Designing a helical minibinder against shikimate kinase

The chosen site on shikimate kinase from Candidatus Pelagibacter sp. TMED196 posed a problem of mixed chemistry. Hydrophobic helix faces lay beside glycine-rich loops, with acidic and basic side chains scattered around them. A binder had to cover the nonpolar surface while leaving buried polar groups with partners. All structures and outcomes here were computed, and no affinity was measured.

Target sequence: MNTLKKNLVLTGMMGSGKTTIGKSLSQRLNMQFADIDDIIEKKNGLSISAIFEQRGEKAFRAEEEEESKKAIKKSNIIIALGGGAFINENIRDEIKKNSVSIWLDLDIEILYKRVKLSQKRPLLKNSSKEELKKINNDRKKIYSLADFKIQCTLKNKDQIINEIVKIYASR

Starting binder sequence: SEEMRRTGRRNLEKALAERLSAAEATNYLLFFLDRFGLADLDDPSVTEEEKRENAAFIGEMIELFLEYIRNN

In silico complex, binder last:
């Protein structure tokens, strides 16, 4: 008889690939999967960008909180949180009740390198890089409230998935 | 994509017209980077040229938001 599994919540700044990782995990772990941004888009019939344009950030954040909490309250589910959702204490409080949270951390220097190598625009100013680094460091304090952290820099998705499975099995 | 870039510019213009605080603009920048900053890196349907266009756009948005944040 299998024991009830805790939910798994994926969060992180610049979290490209959370959906792909989450879908692969759901198949490997035999769990449901929800991407909060996808749920919001389907409910509204609009992309996230269009929702921001037509309804503004405050309306988006309210719906984000509502849909995140609904998904977290389910059982045996892997949840990919939308960008910035983990900053919301109400969402974090709900996660703590029945979920394992994993911060998928990417080095912000990857973003700077991308922009520098675009070759189509002036380089990002050094002062802007320092400001962005400070903003990112302030946010890392909140992301560190997650139960676990995975350094994703220079890892492929299979490597990240294997680390998550190892963490989830060991808990 | 070109749609993502066009919509991002429009959202910025709307946000600036509403006179966001520095904290609100910081939050929007971080949402933008989290959603779009690296989204295309592992997408095989996105060409290398499109990735460069996206990177250039991301750099423009970073500079624009940081300039706004500095001044507010």
């Amino acid at each position: 008889m299998n024991t009830l599994k805790k939910n798994l919540v994926l969060t992180g700044m610049m979290g490209s690939g959370k959906t792909t990782i989450g879908k692969s995990l759901s198949q490997r772990l035999n769990m449901q999967f929800a991407d909060i941004d996808d749920i919001i888009e389907k409910k509204n019939g609009l992309s996230i960008s269009a929702i921001f344009e037509q309804r503004g950030e405050k309306a988006f954040r309210a719906e984000e909180e509502e849909e995140s909490k609904k998904a977290i309250k389910k059982s045996n589910i892997i949840i990919a949180l939308g960008g910035g959702a983990f900053i919301n204490e109400n969402i974090r409080d709900e996660i703590k009740k029945n979920s394992v949270s994993i911060w998928l951390d990417l080095d912000i220097e990857i973003l700077y390198k991308r922009v520098k190598l675009s070759q189509k625009r002036p380089l990002l100013k050094n002062s802007s890089k320092e400001e962005l680094k400070k903003i990112n460091n302030d946010r890392k304090k909140i992301y560190s409230l997650a139960d676990f952290k995975i350094q994703c820099t220079l890892k492929n998705k299979d490597q990240i998935i294997n680390e998550i499975v190892k963490i989830y099995a060991s808990r | 994509s070109e749609e993502m870039r066009r919509t991002g510019r429009r959202n910025l213009e709307k946000a600036l017209a509403e006179r966001l605080s520095a904290a609100e603009a910081t939050n929007y920048l971080l949402f933008f980077l989290d959603r779009f900053g690296l989204a295309d890196l592992d997408d095989p349907s996105v060409t290398e040229e499109e990735k460069r266009e996206n990177a250039a756009f991301i750099g423009e948005m970073i500079e624009l938001f940081l300039e706004y944040i500095r001044n507010n």

Each round introduced mutations into the best binder so far, called the reference, and was judged against it. Mutations always refer to the three-helix binder.

Round 1. F31W, L33F and A56P together were computed to be strongly unfavorable, and were discarded. Binder F31 had rested against target I48, F52 and F60, L33 against target L111 and L132, and A56 against target K120. No reliable binding geometry emerged. The larger rings may have crowded the interface, or proline may have disrupted helix 3.

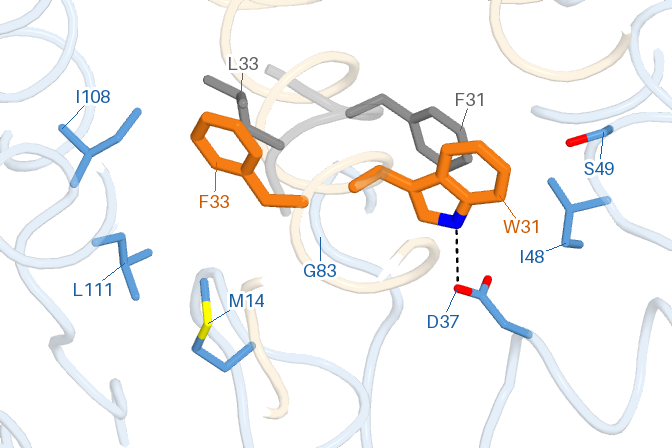
F31W and L33F near target M14, I48 and L111, with old side chains in gray, new ones in orange and target residues in blue. In every panel, a dashed line is a polar contact in that particular model; the text goes by what most predictions agree on, which may be fewer bonds.

Round 2. The pair F31H and K51D was computed to be unfavorable, so the reference stood. Histidine kept the contacts with target I48 and F60 but lost F52, plausibly because a smaller, polar ring suited this hydrophobic patch less well. Binder D51 replaced a backbone hydrogen bond to target R114 with a salt bridge, while binder D40 lost its own bridge to that arginine. The new ion pair was thus more of an exchange than a gain.

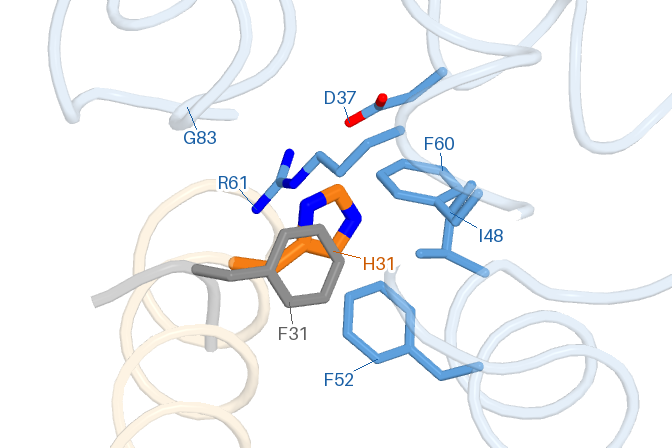
F31H beside target I48, F52 and F60.

Round 3. K14F, D34S and R70Q were computed to be highly unfavorable and were dropped. Binder K14 had hydrogen-bonded to the backbone of target E53, and R70 had paired with target E131. Binder D34 had bonded to the backbone of target M14 and G83 and formed a salt bridge with target K18. The variant could not be placed with confidence, perhaps because all three charges were gone.

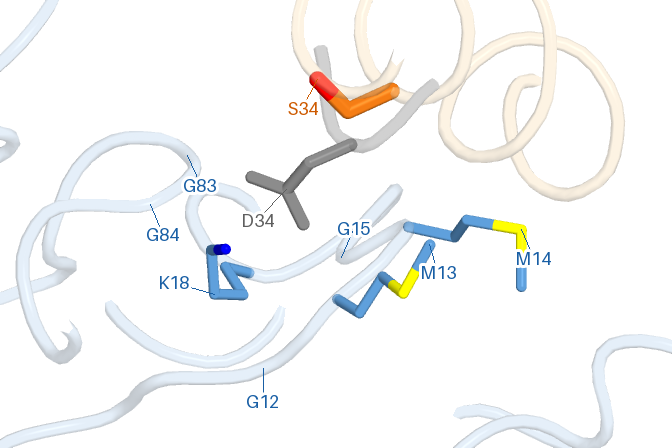
D34S, overlaid on the earlier pose, near target M14, K18 and G83.

Round 4. For R35L with E53G, the computed effect was very unfavorable, and neither was kept. Binder R35 had bridged target D37 and E41 while touching I48, and binder E53 had paired with target K120. Neither replacement could form a salt bridge, and glycine tends to loosen helices. Either effect might explain why no dependable complex was predicted.

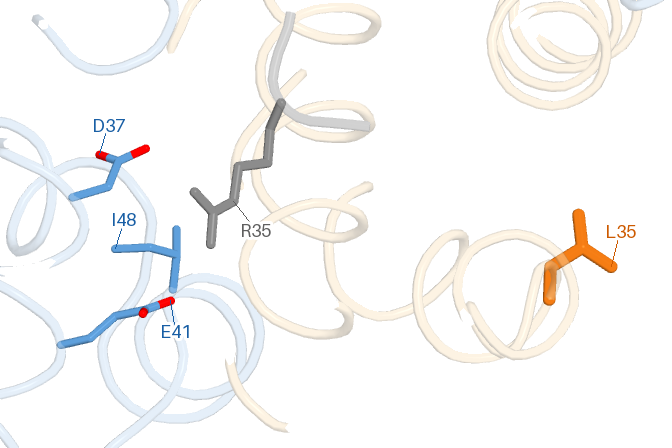
R35L, overlaid on the earlier pose, with target D37, E41 and I48.

Round 5. T7Q, D34T, A39Y and E63Y, taken together, were computed to be markedly unfavorable and were rejected. Binder T7 had touched target S49, A39 had lacked a steady partner, and E63 had hydrogen-bonded to target S128 and the K125 backbone. The binding mode became uncertain. Like serine earlier, threonine at 34 lacked the charge to pair with target K18, although the other mutations could equally have been responsible.

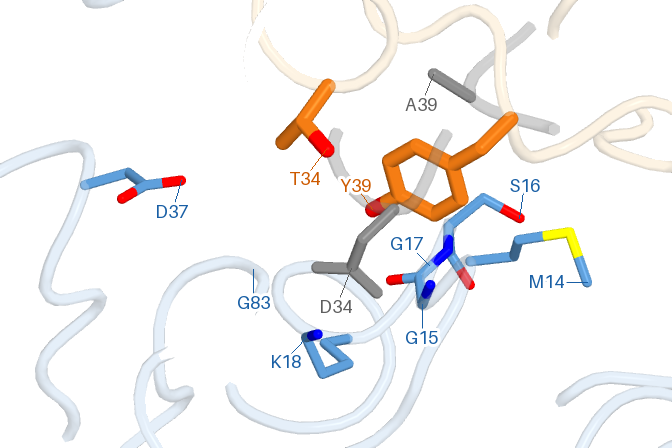
D34T and A39Y, overlaid on the earlier pose, near target M14, G15 and K18.

Round 6. Y28D, L33I and E49D were computed to be sharply unfavorable, leaving the reference in place. No trustworthy pose remained. Aspartate at 28 put a charge where an aromatic ring had met target F52, and isoleucine at 33 changed the shape offered to target L111 and L132. Binder E49 had made no steady contact, so the interface said little about its role.

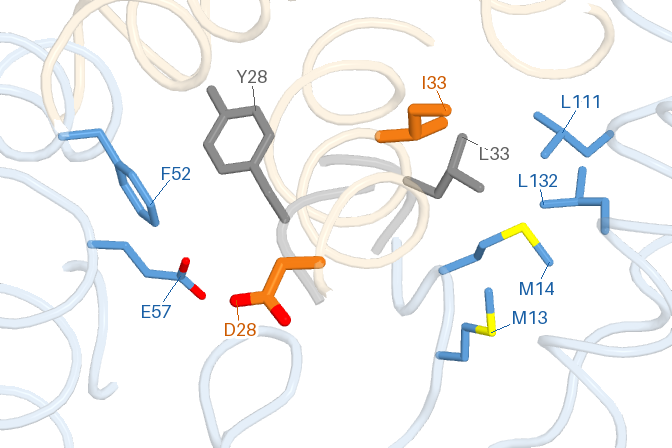
Y28D and L33I, overlaid on the earlier pose, near target F52, L111 and L132.

Round 7. Combining L33S, R35K, D42N and E53D was computed to be strongly unfavorable, and the set was abandoned. Serine removed most of a hydrophobic side chain. The others altered the binder's salt bridges to target D37 and E41, K157, and K120, respectively. The complex was left unresolved, possibly because even conservative swaps change the reach or charge of an ion pair.

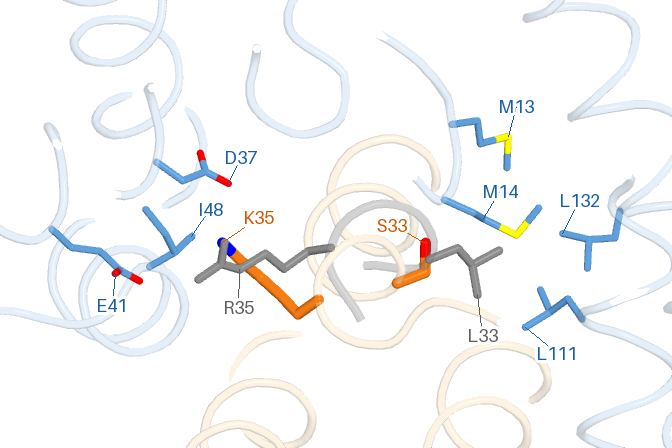
R35K and L33S, overlaid on the earlier pose, near target D37, E41, L111 and L132.

Round 8. N27R and L41E were computed to be favorable, and both entered the reference. The original side chains had only grazed the target. Binder R27 now lay against target E57 and formed a salt bridge with it, while binder E41 paired with target R114. Binder L38 also gained a backbone hydrogen bond with target M14. Matching charges at underused positions probably helped, though the two contributions could not be separated.

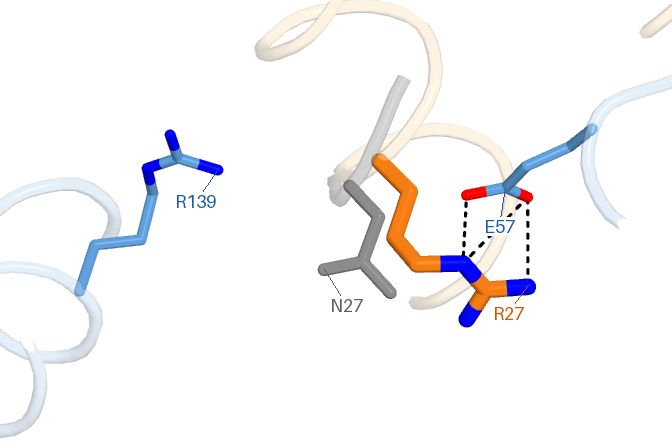
N27R with target E57 and R139.

Round 9. With E3L, T26P and F36Y, the computed result was favorable, and all three were carried forward. Leucine at 3 gave up a hydrogen bond to target S49, proline at 26 still touched target I135, and tyrosine at 36 only brushed target E41. The binder shifted, bringing its R9 and L12 to target S49 while its R10 lost a salt bridge to target E53. The mutated residues' own contacts did not explain the gain.

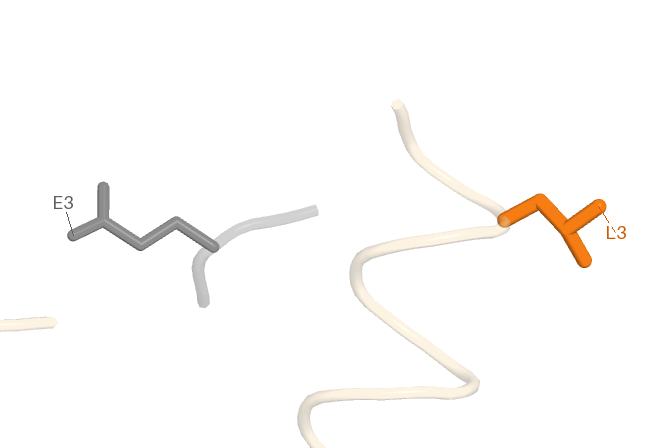
E3L, with the old binder overlaid on the new pose and no target residue close enough to be drawn.

Round 10. N11L, A15V, P26E and G37A were computed to be favorable as a group and became part of the reference. Position 11, which by then had no steady partner, gained a leucine contact with target F52. Binder E26 stayed against target I135, and V15 made no lasting contact. Binder A37 lost glycine's backbone hydrogen bond to target R114 and lightly touched target M13, I108 and L111. Another shift returned binder T7 and R10 to the target. Extra hydrophobic burial and a steadier helix 2, with a proline and a glycine replaced, were plausible explanations.

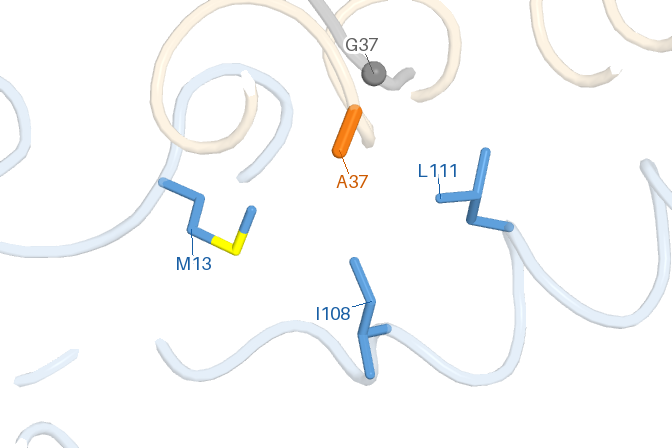
G37A near target M13, I108 and L111.

Round 11. R27V, Y36R and E63K were computed to be highly unfavorable and were set aside. Valine could not maintain the salt bridge to target E57. Binder Y36, which now hydrogen-bonded to target S49, was replaced, and the charge at 63 was reversed beside target K125. Any of these might have left the pose as uncertain as it proved.

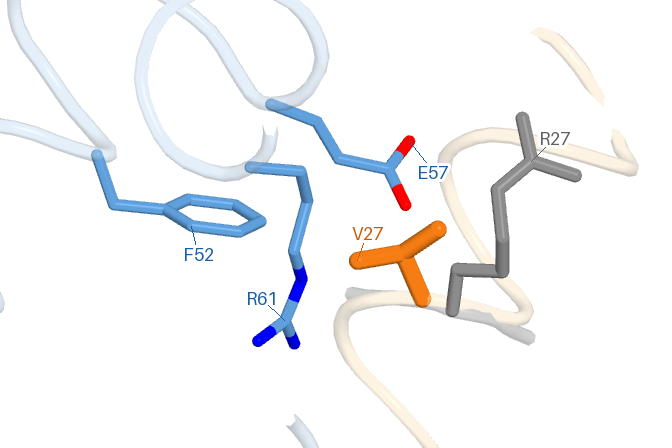
R27V, overlaid on the earlier pose, with target F52, E57 and R61.

Round 12. The set D34L, R35K and R70M was computed to be very unfavorable and went no further. In the reference, binder D34 now paired with target R139, R35 with target D37, and R70 with target E131. No convincing complex was obtained. Leucine, like serine and threonine, removed the negative charge at 34, consistent with a need for it, though that position was never changed alone.

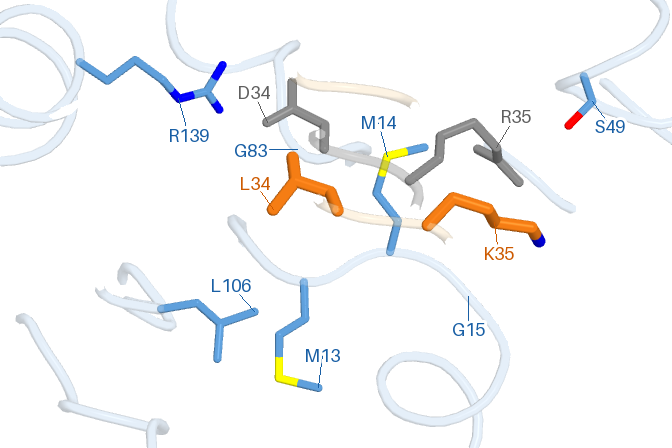
D34L and R35K near target M14, G83 and R139.

Round 13. Y28R, I62M and L66E were computed to be strongly unfavorable, and the reference was retained. Binder R28 largely lost the contact with target F52. Binder M62 added target L111 and Y112 to its partners L124 and L132, and binder E66 gained a hydrogen bond to target S128. However, E66 also placed an acid against target E131, and binder L33 lost target L132. Charge repulsion and poorer packing elsewhere may have outweighed the new contacts.

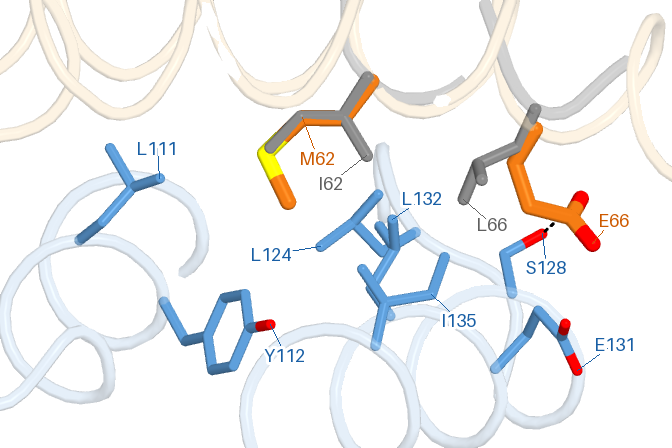
L66E and I62M among target L111, Y112, S128, E131 and L132.

Round 14. For L33K, Y36L and L66T, the change was computed to be markedly unfavorable, and none was adopted. Lysine put a charge where leucine had met target L132, leucine at 36 lacked a hydroxyl for target S49, and threonine offered less surface to target S128 and E131. The pose was unreliable, as with every replacement of binder L33, which hinted at a need for leucine's shape as well as its hydrophobicity.

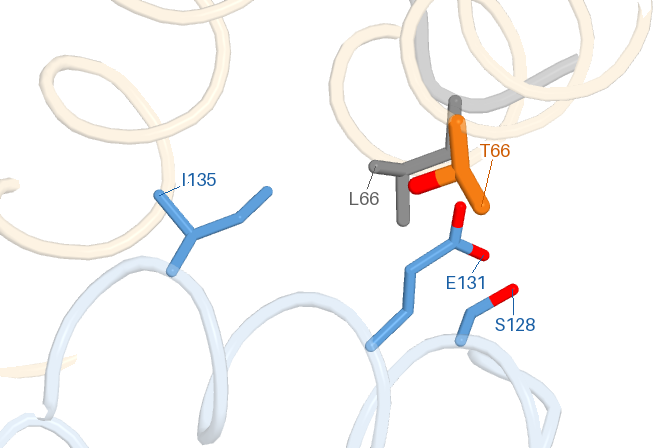
L66T, overlaid on the earlier pose, near target S128, E131 and I135.

Round 15. K14R, L30Q, A55V and E63Y were computed to be sharply unfavorable and were discarded. The original residues had met target E53, I135 and R139, R114 and V115, and L124, K125 and S128, respectively. No clear binding mode survived. Added polarity at 30, added bulk at 55 and the loss of the hydrogen-bonding acid at 63 were all possible causes.

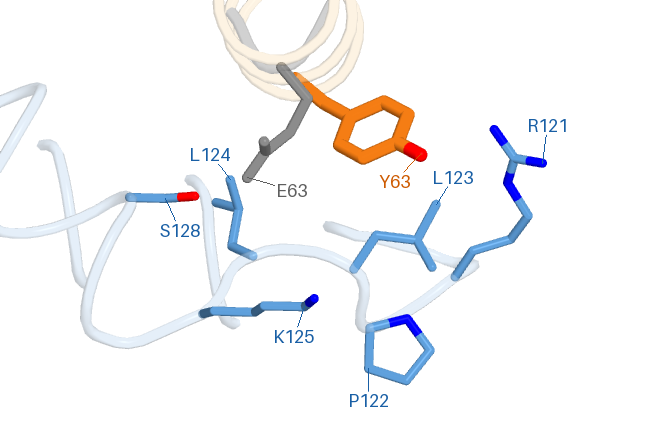
E63Y beside target L124, K125 and S128.

Round 16. Together, E26L, F31M, K51W and E53Q were computed to be highly unfavorable, so the reference held. Binder E26 had touched target I135, K51 had lain against target R114, and E53 had barely reached target K120. The placement became doubtful. Methionine, like tryptophan and histidine, may have fitted less well than phenylalanine among target I48, F52 and F60.

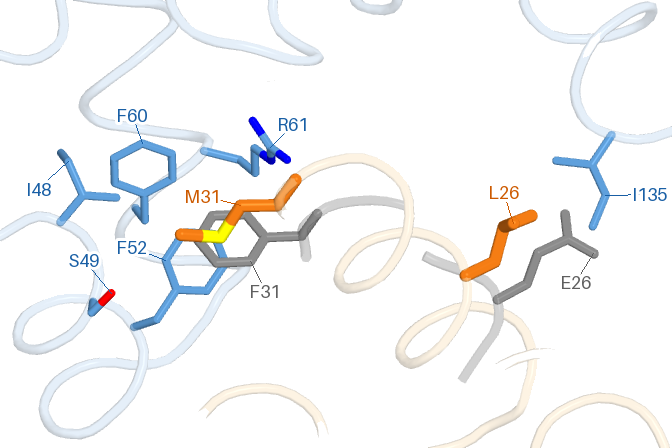
F31M and E26L near target I48, F52, F60 and I135.

Round 17. A39V and E60Y were computed to be roughly neutral and were not retained. Valine preserved the backbone hydrogen bond with target M14 and added packing against it, while position 60 had no steady contact before or after. The extra contact brought no evident net benefit.

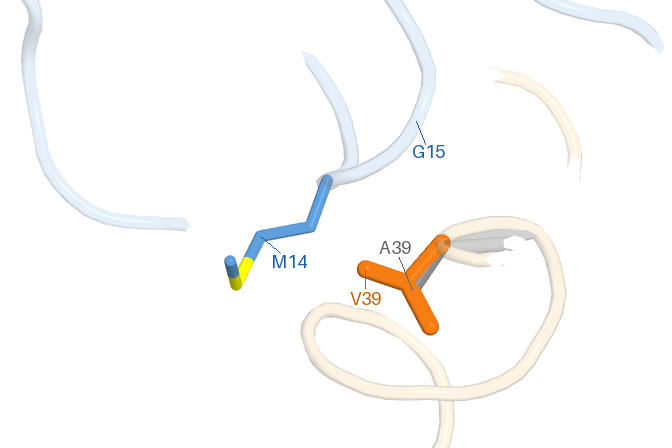
A39V with target M14 and G15.

The best design was the reference from round 10, computed to be far more favorable than the start, with a confidently predicted interface. It carried E3L, N11L, A15V, T26E, N27R, F36Y, G37A and L41E.

Final binder sequence: SELMRRTGRRLLEKVLAERLSAAEAERYLLFFLDRYALADEDDPSVTEEEKRENAAFIGEMIELFLEYIRNN

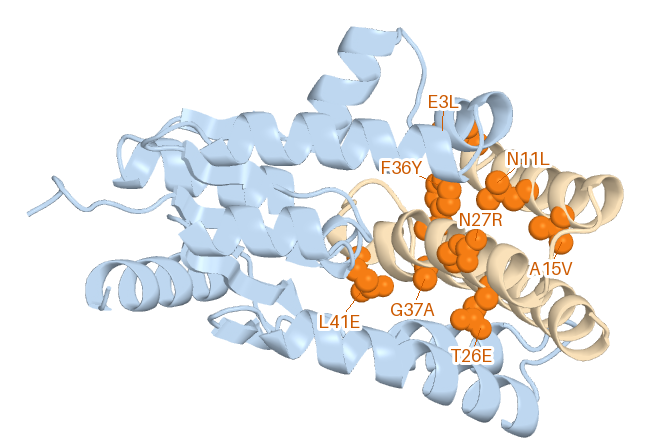
The final complex, with the target in pale blue, the binder in pale orange and side chains that differ from the start as orange spheres.

The predictions favored a binder that covered two hydrophobic regions. Binder F31, flanked by L11 and Y28, covered the patch formed by target I48, F52 and F60. The aliphatic binder residues L30, L33, L38, I58 and I62 covered the surface including target L111, L124, L132 and I135. Around these, the predictions favored complementary charges: acids at binder 34, 41 and 42 for target R139, R114 and K157, and arginines at binder 27, 35 and 70 for target E57, D37 and E131. Binder E63 supplied hydrogen bonds to target K125 and S128, and the backbone at 34 and 39 engaged target M14.

The changes to avoid, on these predictions, were reshaping binder F31 or L33, neutralizing D34, replacing R35 or E63, and charging positions 28 or 66. Because mutations always came in groups, these remained inferences about individual positions.